Design review of a nanobody against a BrnT family toxin

The starting design is a 115-residue nanobody that sits with all three CDR loops against the C-terminal region of a BrnT family toxin from Mycobacteriaceae and the strands and loop nearby. All structures and binding outcomes here come from computation, and none has been measured.

Target sequence: MAMIWDTDRDEHLARHGVTIAQAEEALADPDRVVFIPDYKSKSGRSIRTIGFSSSFGDVLAVFTVQFEGDVYGLTAFRADKRDRGHYIEGGY

Starting design: QLQLVESGGGLVQAGGSMRLSCAASRNISLYIVGWHRQAPGKQRELVAKILLDDTYYADSVKGRFTISRDNTKNTVYLQMNSLKVEDTAVYYCAARNKLTGETYWGQGTQVTVSS

Modelled complex:
């Protein structure tokens, strides 16, 4: 299973002040919280991951979708109050 | 290696207040820091956690205890108000490095609440 970011995604994430590397740090966080599907997904197919990015210095919400055995990165931004609550409540 | 030193424990009457301090040997601004406690004959339990500005409290202490941090002093505090005899325990500070996943523990400080 490979993580794929389409060529326009670094510019898209940059609008939120996030790099692809920072999003991948959050996806790799062992203390991440995952919603399958994302509770705000209209299609029912997006996955929301709440994880800490050390290089970003904060908790991110990262959105992905699975398609044909691969994982595609959609967007990422600083986690909102609801998702920060989910993250701190879980954890170690 | 991170060292954590708790202080501020002691004897206090029920209804009273006490503040615990957890001094770290280096910067812990990106650590998740928690207070845990262990009463005699009981399992150690989480009391409160802080990561950046986000906090979490066990139900048994909500509204009575406040966790806070001062990153300029590498110190995390636990303000305990409206203390009950049931709060009697050894209180431990723990810090988890979010980069490495490693958790460090202090030696503990005794809090005794007398009726």
């Amino acid at each position: 299973m490979a993580m794929i970011w389409d060529t326009d995604r670094d510019e898209h994430l940059a609008r939120h002040g996030v790099t692809i590397a920072q999003a991948e740090e959050a996806l790799a966080d062992p203390d991440r919280v995952v919603f399958i599907p994302d509770y705000k997904s209209k299609s029912g197919r997006s996955i929301r991951t709440i994880g800490f990015s050390s290089s970003f210095g904060d908790v991110l919400a990262v959105f992905t979708v699975q398609f044909e055995g691969d994982v595609y990165g959609l967007t990422a931004f600083r986690a909102d109050k609801r998702d920060r609550g989910h993250y701190i409540e879980g954890g170690y | 290696q991170l060292q954590l030193v708790e202080s501020g424990g002691g004897l206090v009457q029920a209804g009273g207040s006490m503040r615990l301090s957890c001094a770290a040997s280096r910067n812990i601004s990106l650590y998740i820091v928690g207070w845990h406690r262990q009463a005699p004959g009981k399992q150690r339990e989480l009391v409160a956690k802080i990561l950046l500005d986000d906090t979490y409290y066990a139900d048994s202490v909500k509204g009575r205890f406040t966790i806070s941090r001062d990153n300029t002093k590498n110190t995390v505090y636990l303000q305990m108000n409206s203390l009950k005899v049931e709060d009697t325990a050894v209180y431990y500070c723990a810090a988890r490095n979010k980069l490495t996943g490693e958790t460090y523990w202090g030696q503990g400080t005794q809090v005794t609440v007398s009726s």

Numbering runs sequentially along each chain, not by an antibody scheme. In CDR1, binder Leu30 rests on target Phe52, and Ile32 on target Ile88 and Tyr92. In CDR2, Lys49 lies against that same pair and hydrogen-bonds to the target backbone at Ile88 and Gly90. Binder Leu51 meets target Phe52 and Tyr87, Leu52 meets target Asp58, Asp54 forms a salt bridge with target Arg84, and Tyr56 covers target Ile88 and Glu89. In CDR3, Arg96 and Lys98 both form salt bridges with target Asp31.

Edits are always to the binder, and each design is compared with its parent, the best design so far.

1. Lys49→Glu, Leu52→Asp, Tyr56→Phe and Arg96→Thr yield a much looser predicted binder. No reliable bound arrangement emerges, so any explanation rests on the parent's contacts. Glu49 cannot donate lysine's hydrogen bonds, Thr96 has no charge to offer target Asp31, and Asp52 would bring an acid near target Asp58. Any of these could contribute.

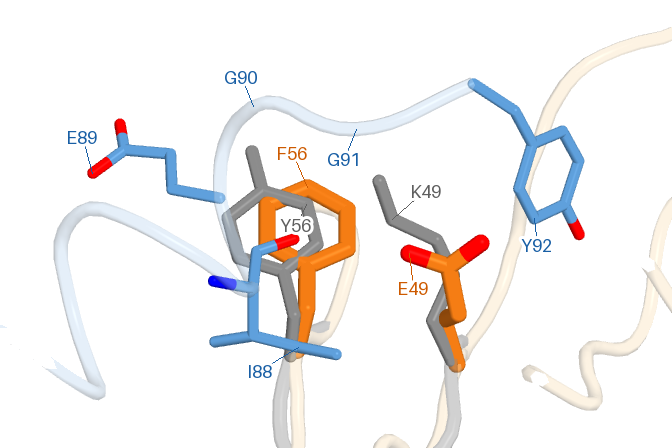
Lys49→Glu and Tyr56→Phe overlaid on the parent's pose, with old side chains in gray, new ones in orange and target residues Ile88 to Tyr92 in blue. These views use one predicted model apiece and draw its polar contacts as dashes; some don't hold up in repeat predictions, and the text doesn't count them.

2. The modelled grip of the Lys49→Gln, Asp54→Thr, Ala94→Trp and Leu99→Asn variant loosens greatly. Its placement is uncertain. The edits remove the charge paired with target Arg84 and put a bulky ring where alanine only grazes target Tyr92, so both lost attraction and crowding are plausible.

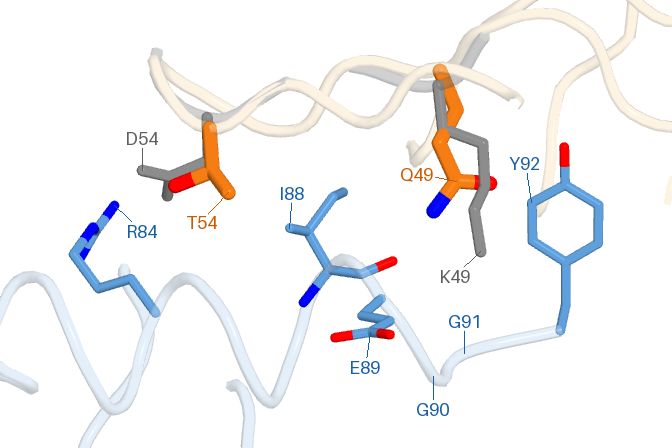
Lys49→Gln and Asp54→Thr on the parent's pose, with target Arg84, Ile88 and Tyr92.

3. The predicted effect of Leu30→Phe, Ile32→Leu and Leu52→Gly on binding is about neutral, and the parent stays. Leu32 keeps the contacts with target Ile88 and Tyr92, while position 30 shifts from target Phe52 to Gly57. Gly52 gives up target Asp58, and binder Leu51 loses target Phe52. These positions seem to have some latitude, although gains and losses could be cancelling.

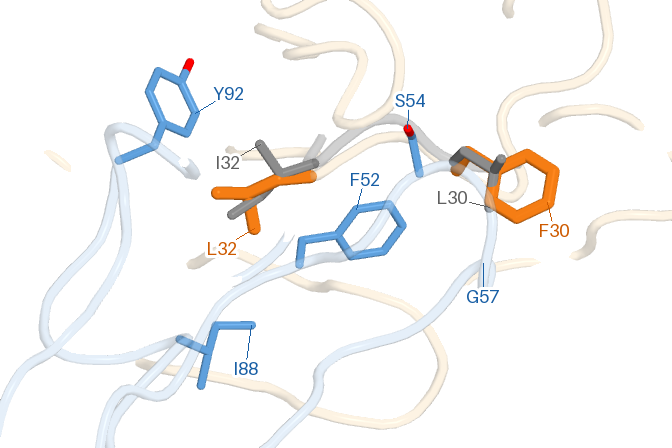
Ile32→Leu and Leu30→Phe with target Phe52, Gly57, Ile88 and Tyr92.

4. For Ile50→Asp, Leu52→His, Asp54→Tyr and Arg96→Asp, the computed verdict is strongly detrimental. The variant has no dependable pose. Tyr54 cannot keep the salt bridge to target Arg84, and Asp96 would face target Asp31 with a like charge, probably turning attraction into repulsion.

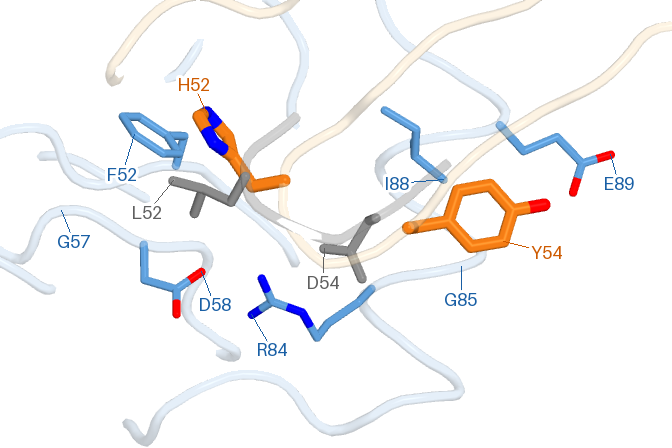
Asp54→Tyr and Leu52→His on the parent's pose, with target Phe52, Asp58 and Arg84.

5. Following Leu30→Trp, Tyr56→Arg, Ala94→Phe and Arg96→Trp, the nanobody is expected to bind far less tightly. It cannot be placed with confidence. Arg96's charge pairing with target Asp31 is removed, and the large rings at 94 and 96 may compete for room beside target Tyr92.

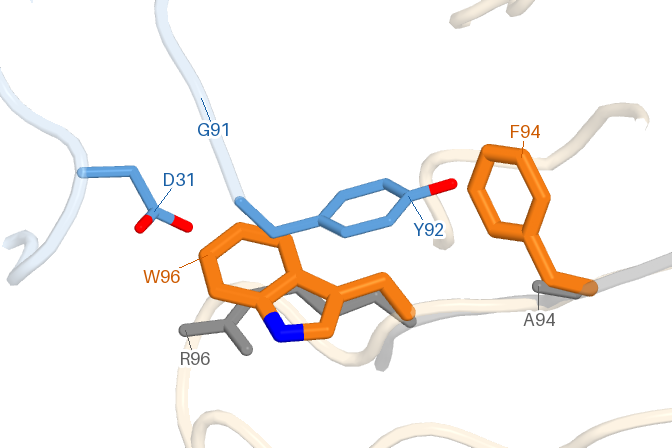
Arg96→Trp and Ala94→Phe on the parent's pose, with target Asp31, Gly91 and Tyr92.

6. Leu30→Tyr, Leu52→Phe and Thr103→Asn are predicted to favor complex formation, and this design becomes the parent. Tyr30 keeps target Phe52 and adds Gly57. Binder Phe52 stays against target Asp58 and also reaches the target's own Phe52, while Asn103 now brushes target Tyr92. Binder Leu99 gains contact with target Phe52 as binder Leu51 loses it. Broader aromatic coverage of this patch may explain the gain, but no edit is tested alone.

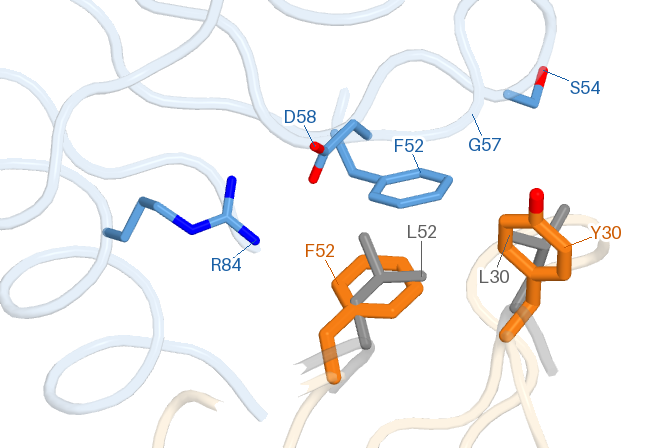
Leu52→Phe and Leu30→Tyr with target Phe52, Gly57 and Asp58.

7. Phe52→His and Arg96→Glu, applied to the new parent, yield a far looser binder in the prediction. Its position on the target is unresolved. Glutamate would probably repel target Asp31, which arginine attracts, and histidine offers a smaller, more polar ring to target Phe52.

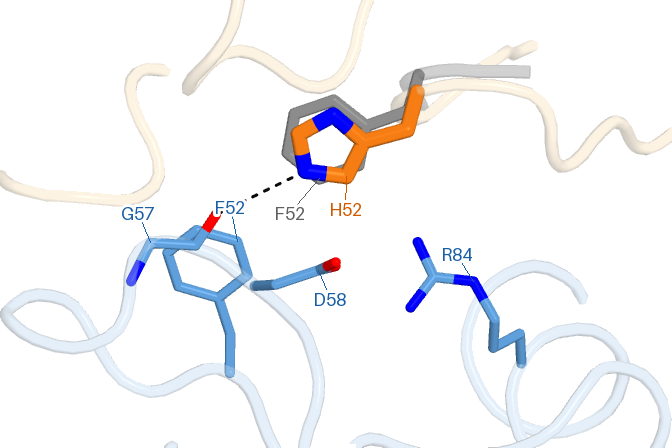
Phe52→His with target Phe52, Gly57, Asp58 and Arg84.

8. With Leu51→Tyr and Asp54→Glu, the predicted grip loosens sharply. No trustworthy pose results. In the parent, Leu51 lies against target Tyr87 and Asp54 against target Arg84 and Ile88. Glutamate preserves the charge, so the trouble may be its extra length, the bulk of tyrosine, or both.

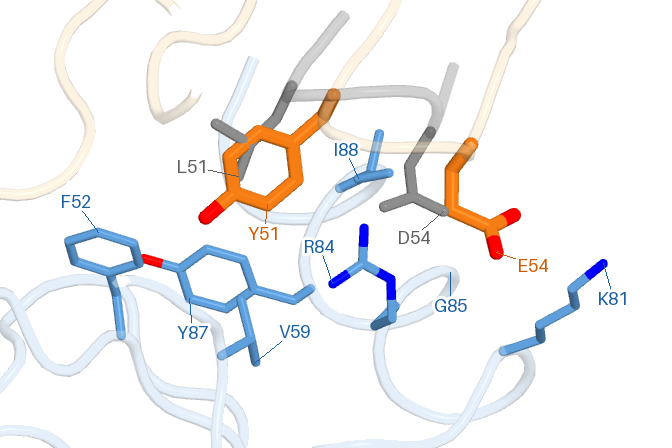
Leu51→Tyr and Asp54→Glu with target Phe52, Arg84, Tyr87 and Ile88.

9. The effect of Tyr56→Thr and Lys98→Ser on computed binding is a large reduction. The bound geometry is uncertain. Threonine probably cannot cover target Ile88 and Glu89 as the ring does. Serine also seems too short to replace Lys98, which pairs with target Asp31, lies along target Phe52 and hydrogen-bonds to target Tyr87.

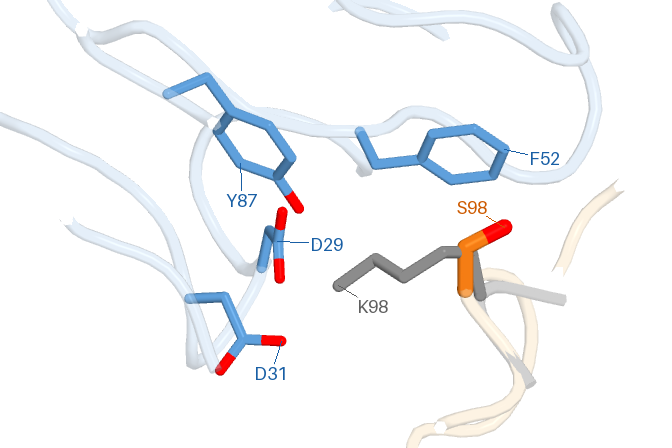
Lys98→Ser on the parent's pose, with target Asp31, Phe52 and Tyr87.

10. For Tyr30→Asn and Asn103→Asp, the predicted verdict is detrimental. Asn30 makes no lasting contact where tyrosine covers target Phe52 and Gly57, while position 103 still only skims target Tyr92. Losing the ring is the visible explanation, though the added negative charge may also matter.

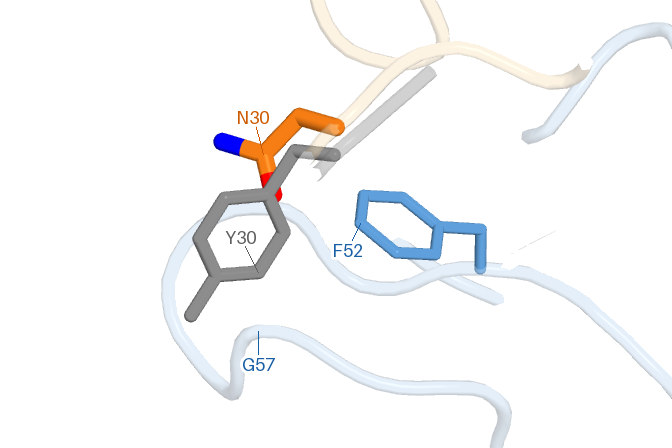
Tyr30→Asn with target Phe52 and Gly57.

11. Following Phe52→Arg and Thr55→Phe, the nanobody is predicted to bind much less tightly. Arg52 gains a salt bridge to target Asp58 and a hydrogen bond to the backbone of target Gly57, but it sits near the like charge of target Arg84. Binder positions 52 and 99 both lose their hold on target Phe52, and position 55 still only grazes target Ile88. Repulsion and lost nonpolar contact may outweigh the new polar bonds.

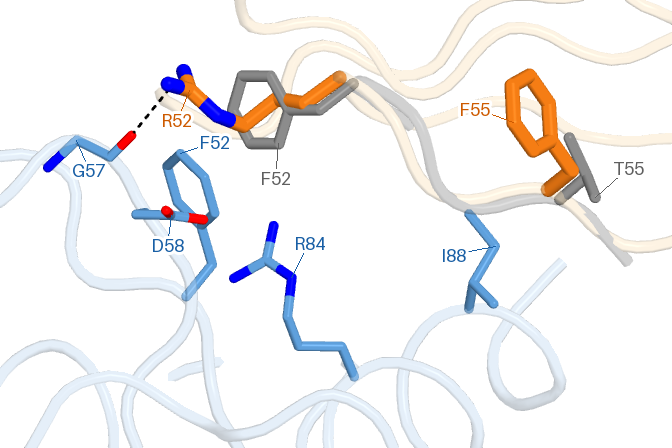
Phe52→Arg and Thr55→Phe with target Phe52, Asp58, Arg84 and Ile88.

12. Tyr30→Leu, Asp54→Phe and Asn103→Asp are expected to strongly disfavor complex formation. No settled pose is found. Position 30 returns to the leucine that the starting design accommodates, so suspicion falls more on losing the salt bridge to target Arg84, although the edits are not separated.

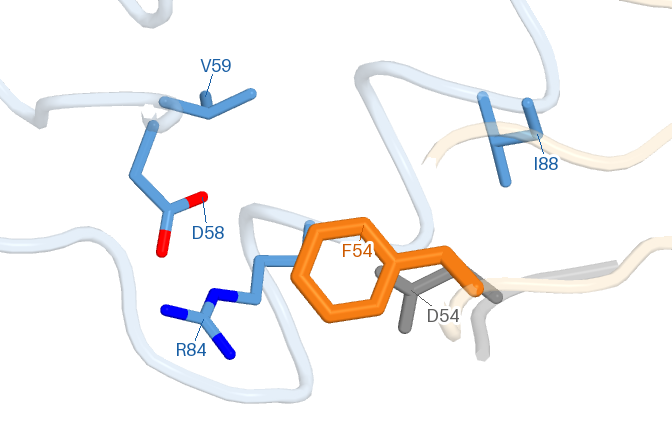
Asp54→Phe with target Asp58, Val59, Arg84 and Ile88.

13. Ser29→Arg, Lys98→Leu, Leu99→Ile and Glu102→Gln yield a tighter predicted binder, and all four are carried forward. Leu98 stays on target Phe52 but gives up lysine's bonds to target Asp31 and Tyr87. Ile99 touches target Phe52 and Ser54 more lightly than leucine does, binder Asp54 loses target Ile88, and positions 29 and 102 make no stable contact before or after. The contacts do not explain the gain, but they show that Lys98's salt bridge is dispensable in this setting.

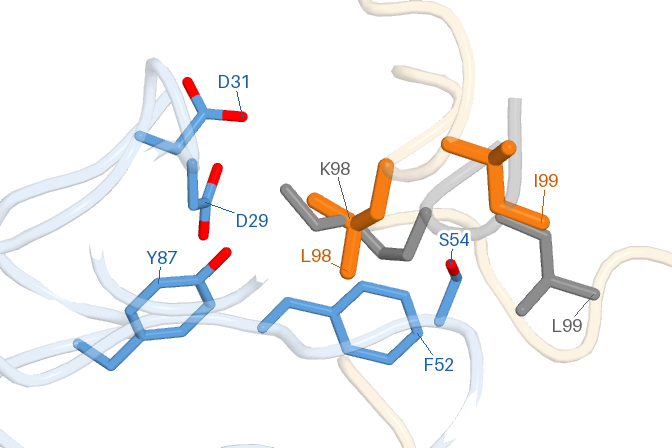
Lys98→Leu and Leu99→Ile with target Asp31, Phe52, Ser54 and Tyr87.

14. The modelled grip of the Tyr31→Ser and Tyr56→Phe variant tightens, making it the parent. Phe56 covers target Ile88 and Glu89 as tyrosine does, suggesting that the hydroxyl is unnecessary. Neither residue at 31 engages the target consistently, and binder Lys49 loses a hydrogen bond that it makes in the previous parent to the backbone of target Glu89. The source of the improvement is not evident.

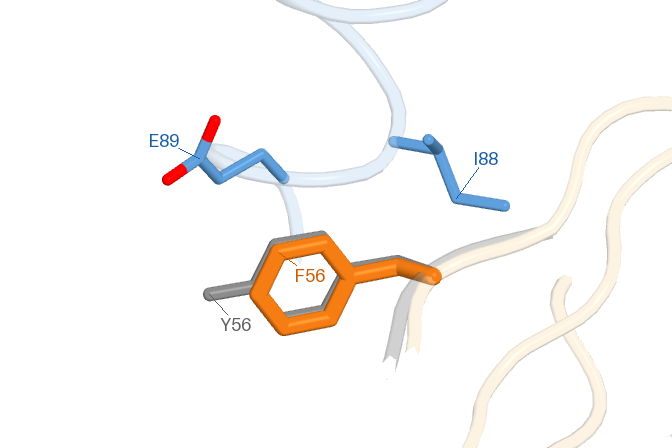
Tyr56→Phe with target Ile88 and Glu89.

15. The predicted effect of Ile50→Leu, Phe52→Met, Thr55→Ser and Phe56→Pro is a steep reduction in binding. The variant cannot be reliably positioned. Binder residues 50 and 55 only brush target Ile88 in the parent, so losing the rings at 52 and 56 seems the likelier cause. Proline may also distort the CDR2 backbone.

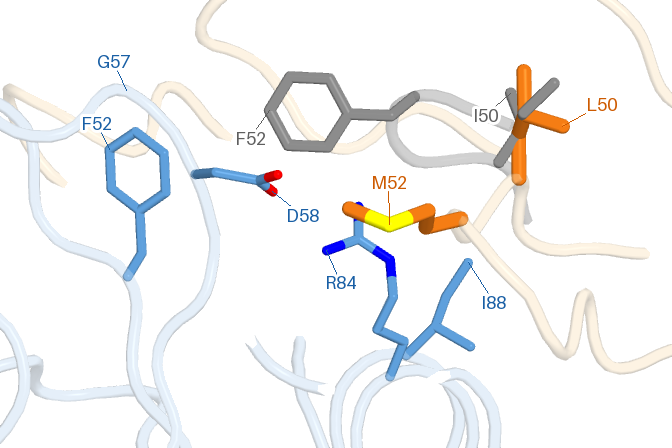
Phe52→Met and Ile50→Leu on the parent's pose, with target Phe52, Asp58 and Ile88.

16. For Asp54→Tyr, Thr55→Leu, Arg96→Asn and Leu98→Asn, the computed verdict is severely detrimental. No clear binding mode emerges. The charged partners of target Arg84 and Asp31 both disappear, and a polar amide replaces the leucine on target Phe52. Each is a plausible cost.

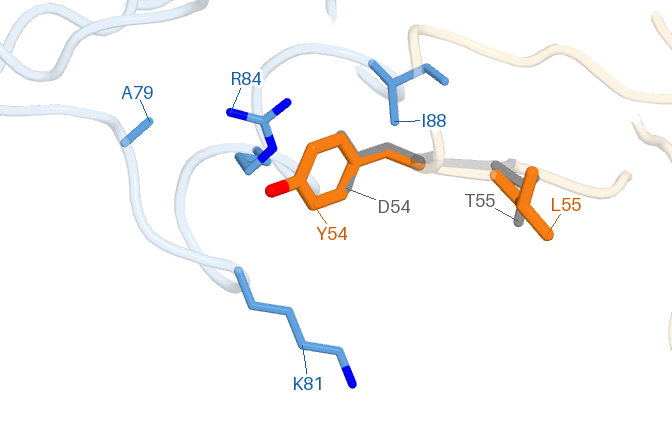
Asp54→Tyr and Thr55→Leu on the parent's pose, with target Lys81, Arg84 and Ile88.

17. Following Ile50→Trp, Arg96→Trp and Ile99→Thr, the nanobody is expected to bind far more weakly. Its pose is in doubt. With Lys98 already gone, replacing Arg96 leaves target Asp31 without a salt bridge. Threonine probably also offers less nonpolar surface to target Phe52, which Ile99 rests against in this parent.

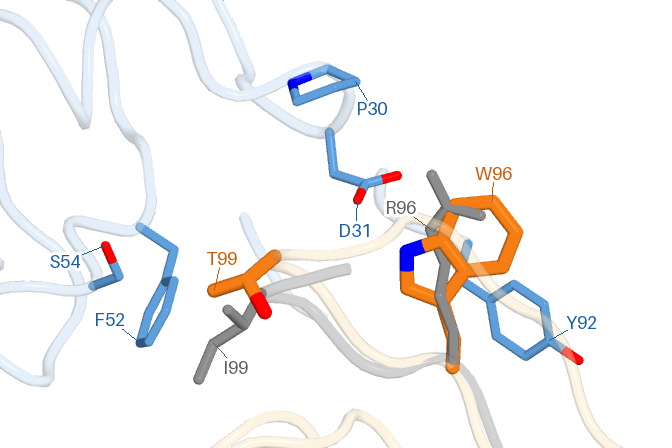
Arg96→Trp and Ile99→Thr on the parent's pose, with target Asp31, Phe52 and Tyr92.

18. Leu51→Val, Ala95→Ile, Arg96→Thr and Ile99→Val are predicted to heavily disfavor complex formation. The complex is poorly defined. The shorter valines may fall short of target Tyr87 and Phe52, and threonine is unlikely to span target Asp31 and Tyr92 as arginine does.

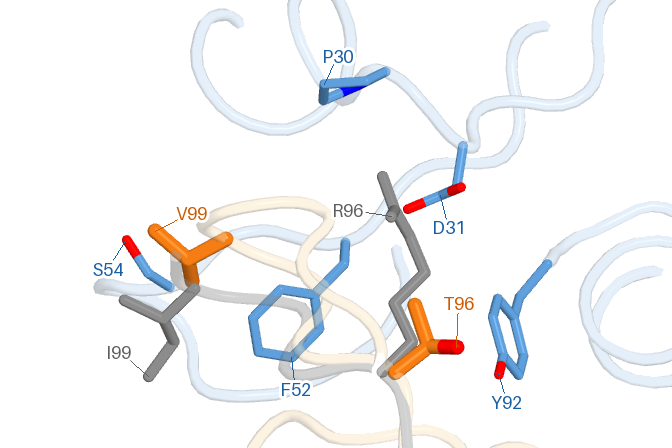
Ile99→Val and Arg96→Thr on the parent's pose, with target Asp31, Phe52 and Tyr92.

19. Asp54→Ser and Arg96→Leu yield a much looser modelled binder. There is no convincing pose. Neither edit adds bulk, so the simplest reading is that losing the salt bridges to target Arg84 and Asp31 does the damage, in unknown proportions.

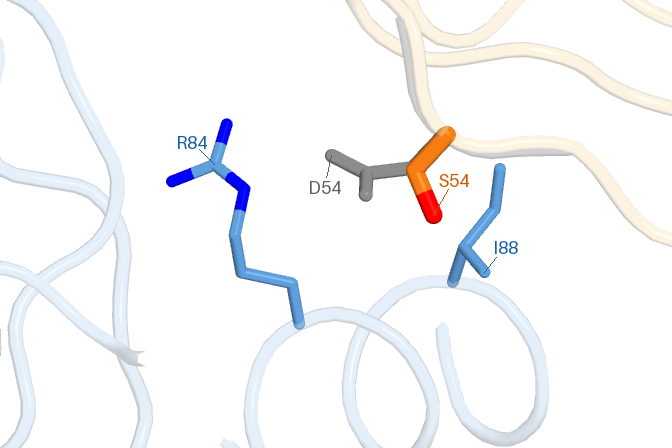
Asp54→Ser on the parent's pose, with target Arg84 and Ile88.

The best design overall is design 14, which is predicted to bind far better than the start, with moderate confidence in its interface. It carries Ser29→Arg, Leu30→Tyr, Tyr31→Ser, Leu52→Phe, Tyr56→Phe, Lys98→Leu, Leu99→Ile, Glu102→Gln and Thr103→Asn.

Final design: QLQLVESGGGLVQAGGSMRLSCAASRNIRYSIVGWHRQAPGKQRELVAKILFDDTFYADSVKGRFTISRDNTKNTVYLQMNSLKVEDTAVYYCAARNLITGQNYWGQGTQVTVSS

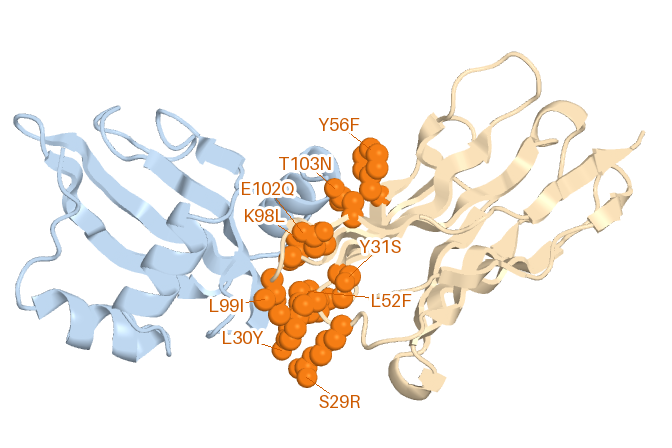
The whole final complex, with the target in pale blue, the binder in pale orange and side chains that differ from the start as orange spheres.

Against this target, the predictions favor charged anchors combined with broad nonpolar coverage. The apparent anchors are binder Asp54 against target Arg84, Arg96 against target Asp31 and Tyr92, and Lys49, which in the final design hydrogen-bonds to the target backbone at Ile88, Gly91 and Tyr92. Every design that changes one of them fares far worse, though always with other edits present.

For coverage, the predictions favor aromatic rings at binder positions 30, 52 and 56: tyrosine over target Phe52 and Gly57, phenylalanine beside target Asp58, and phenylalanine over target Ile88 and Glu89. Aliphatic side chains suit binder positions 98 and 99, on target Phe52, and position 51, on target Tyr87. Binder Ile32, Ala94 and Asn103 gather around target Tyr92.

The predictions argue against removing or reversing the anchor charges, putting large rings at binder 51 or 94, and giving up the ring at 56, all on the evidence of combined edits. They also do not reward every salt bridge: the design that drops Lys98's improves, while the one that gains a bridge through Arg52, close to target Arg84, is predicted to bind far more weakly.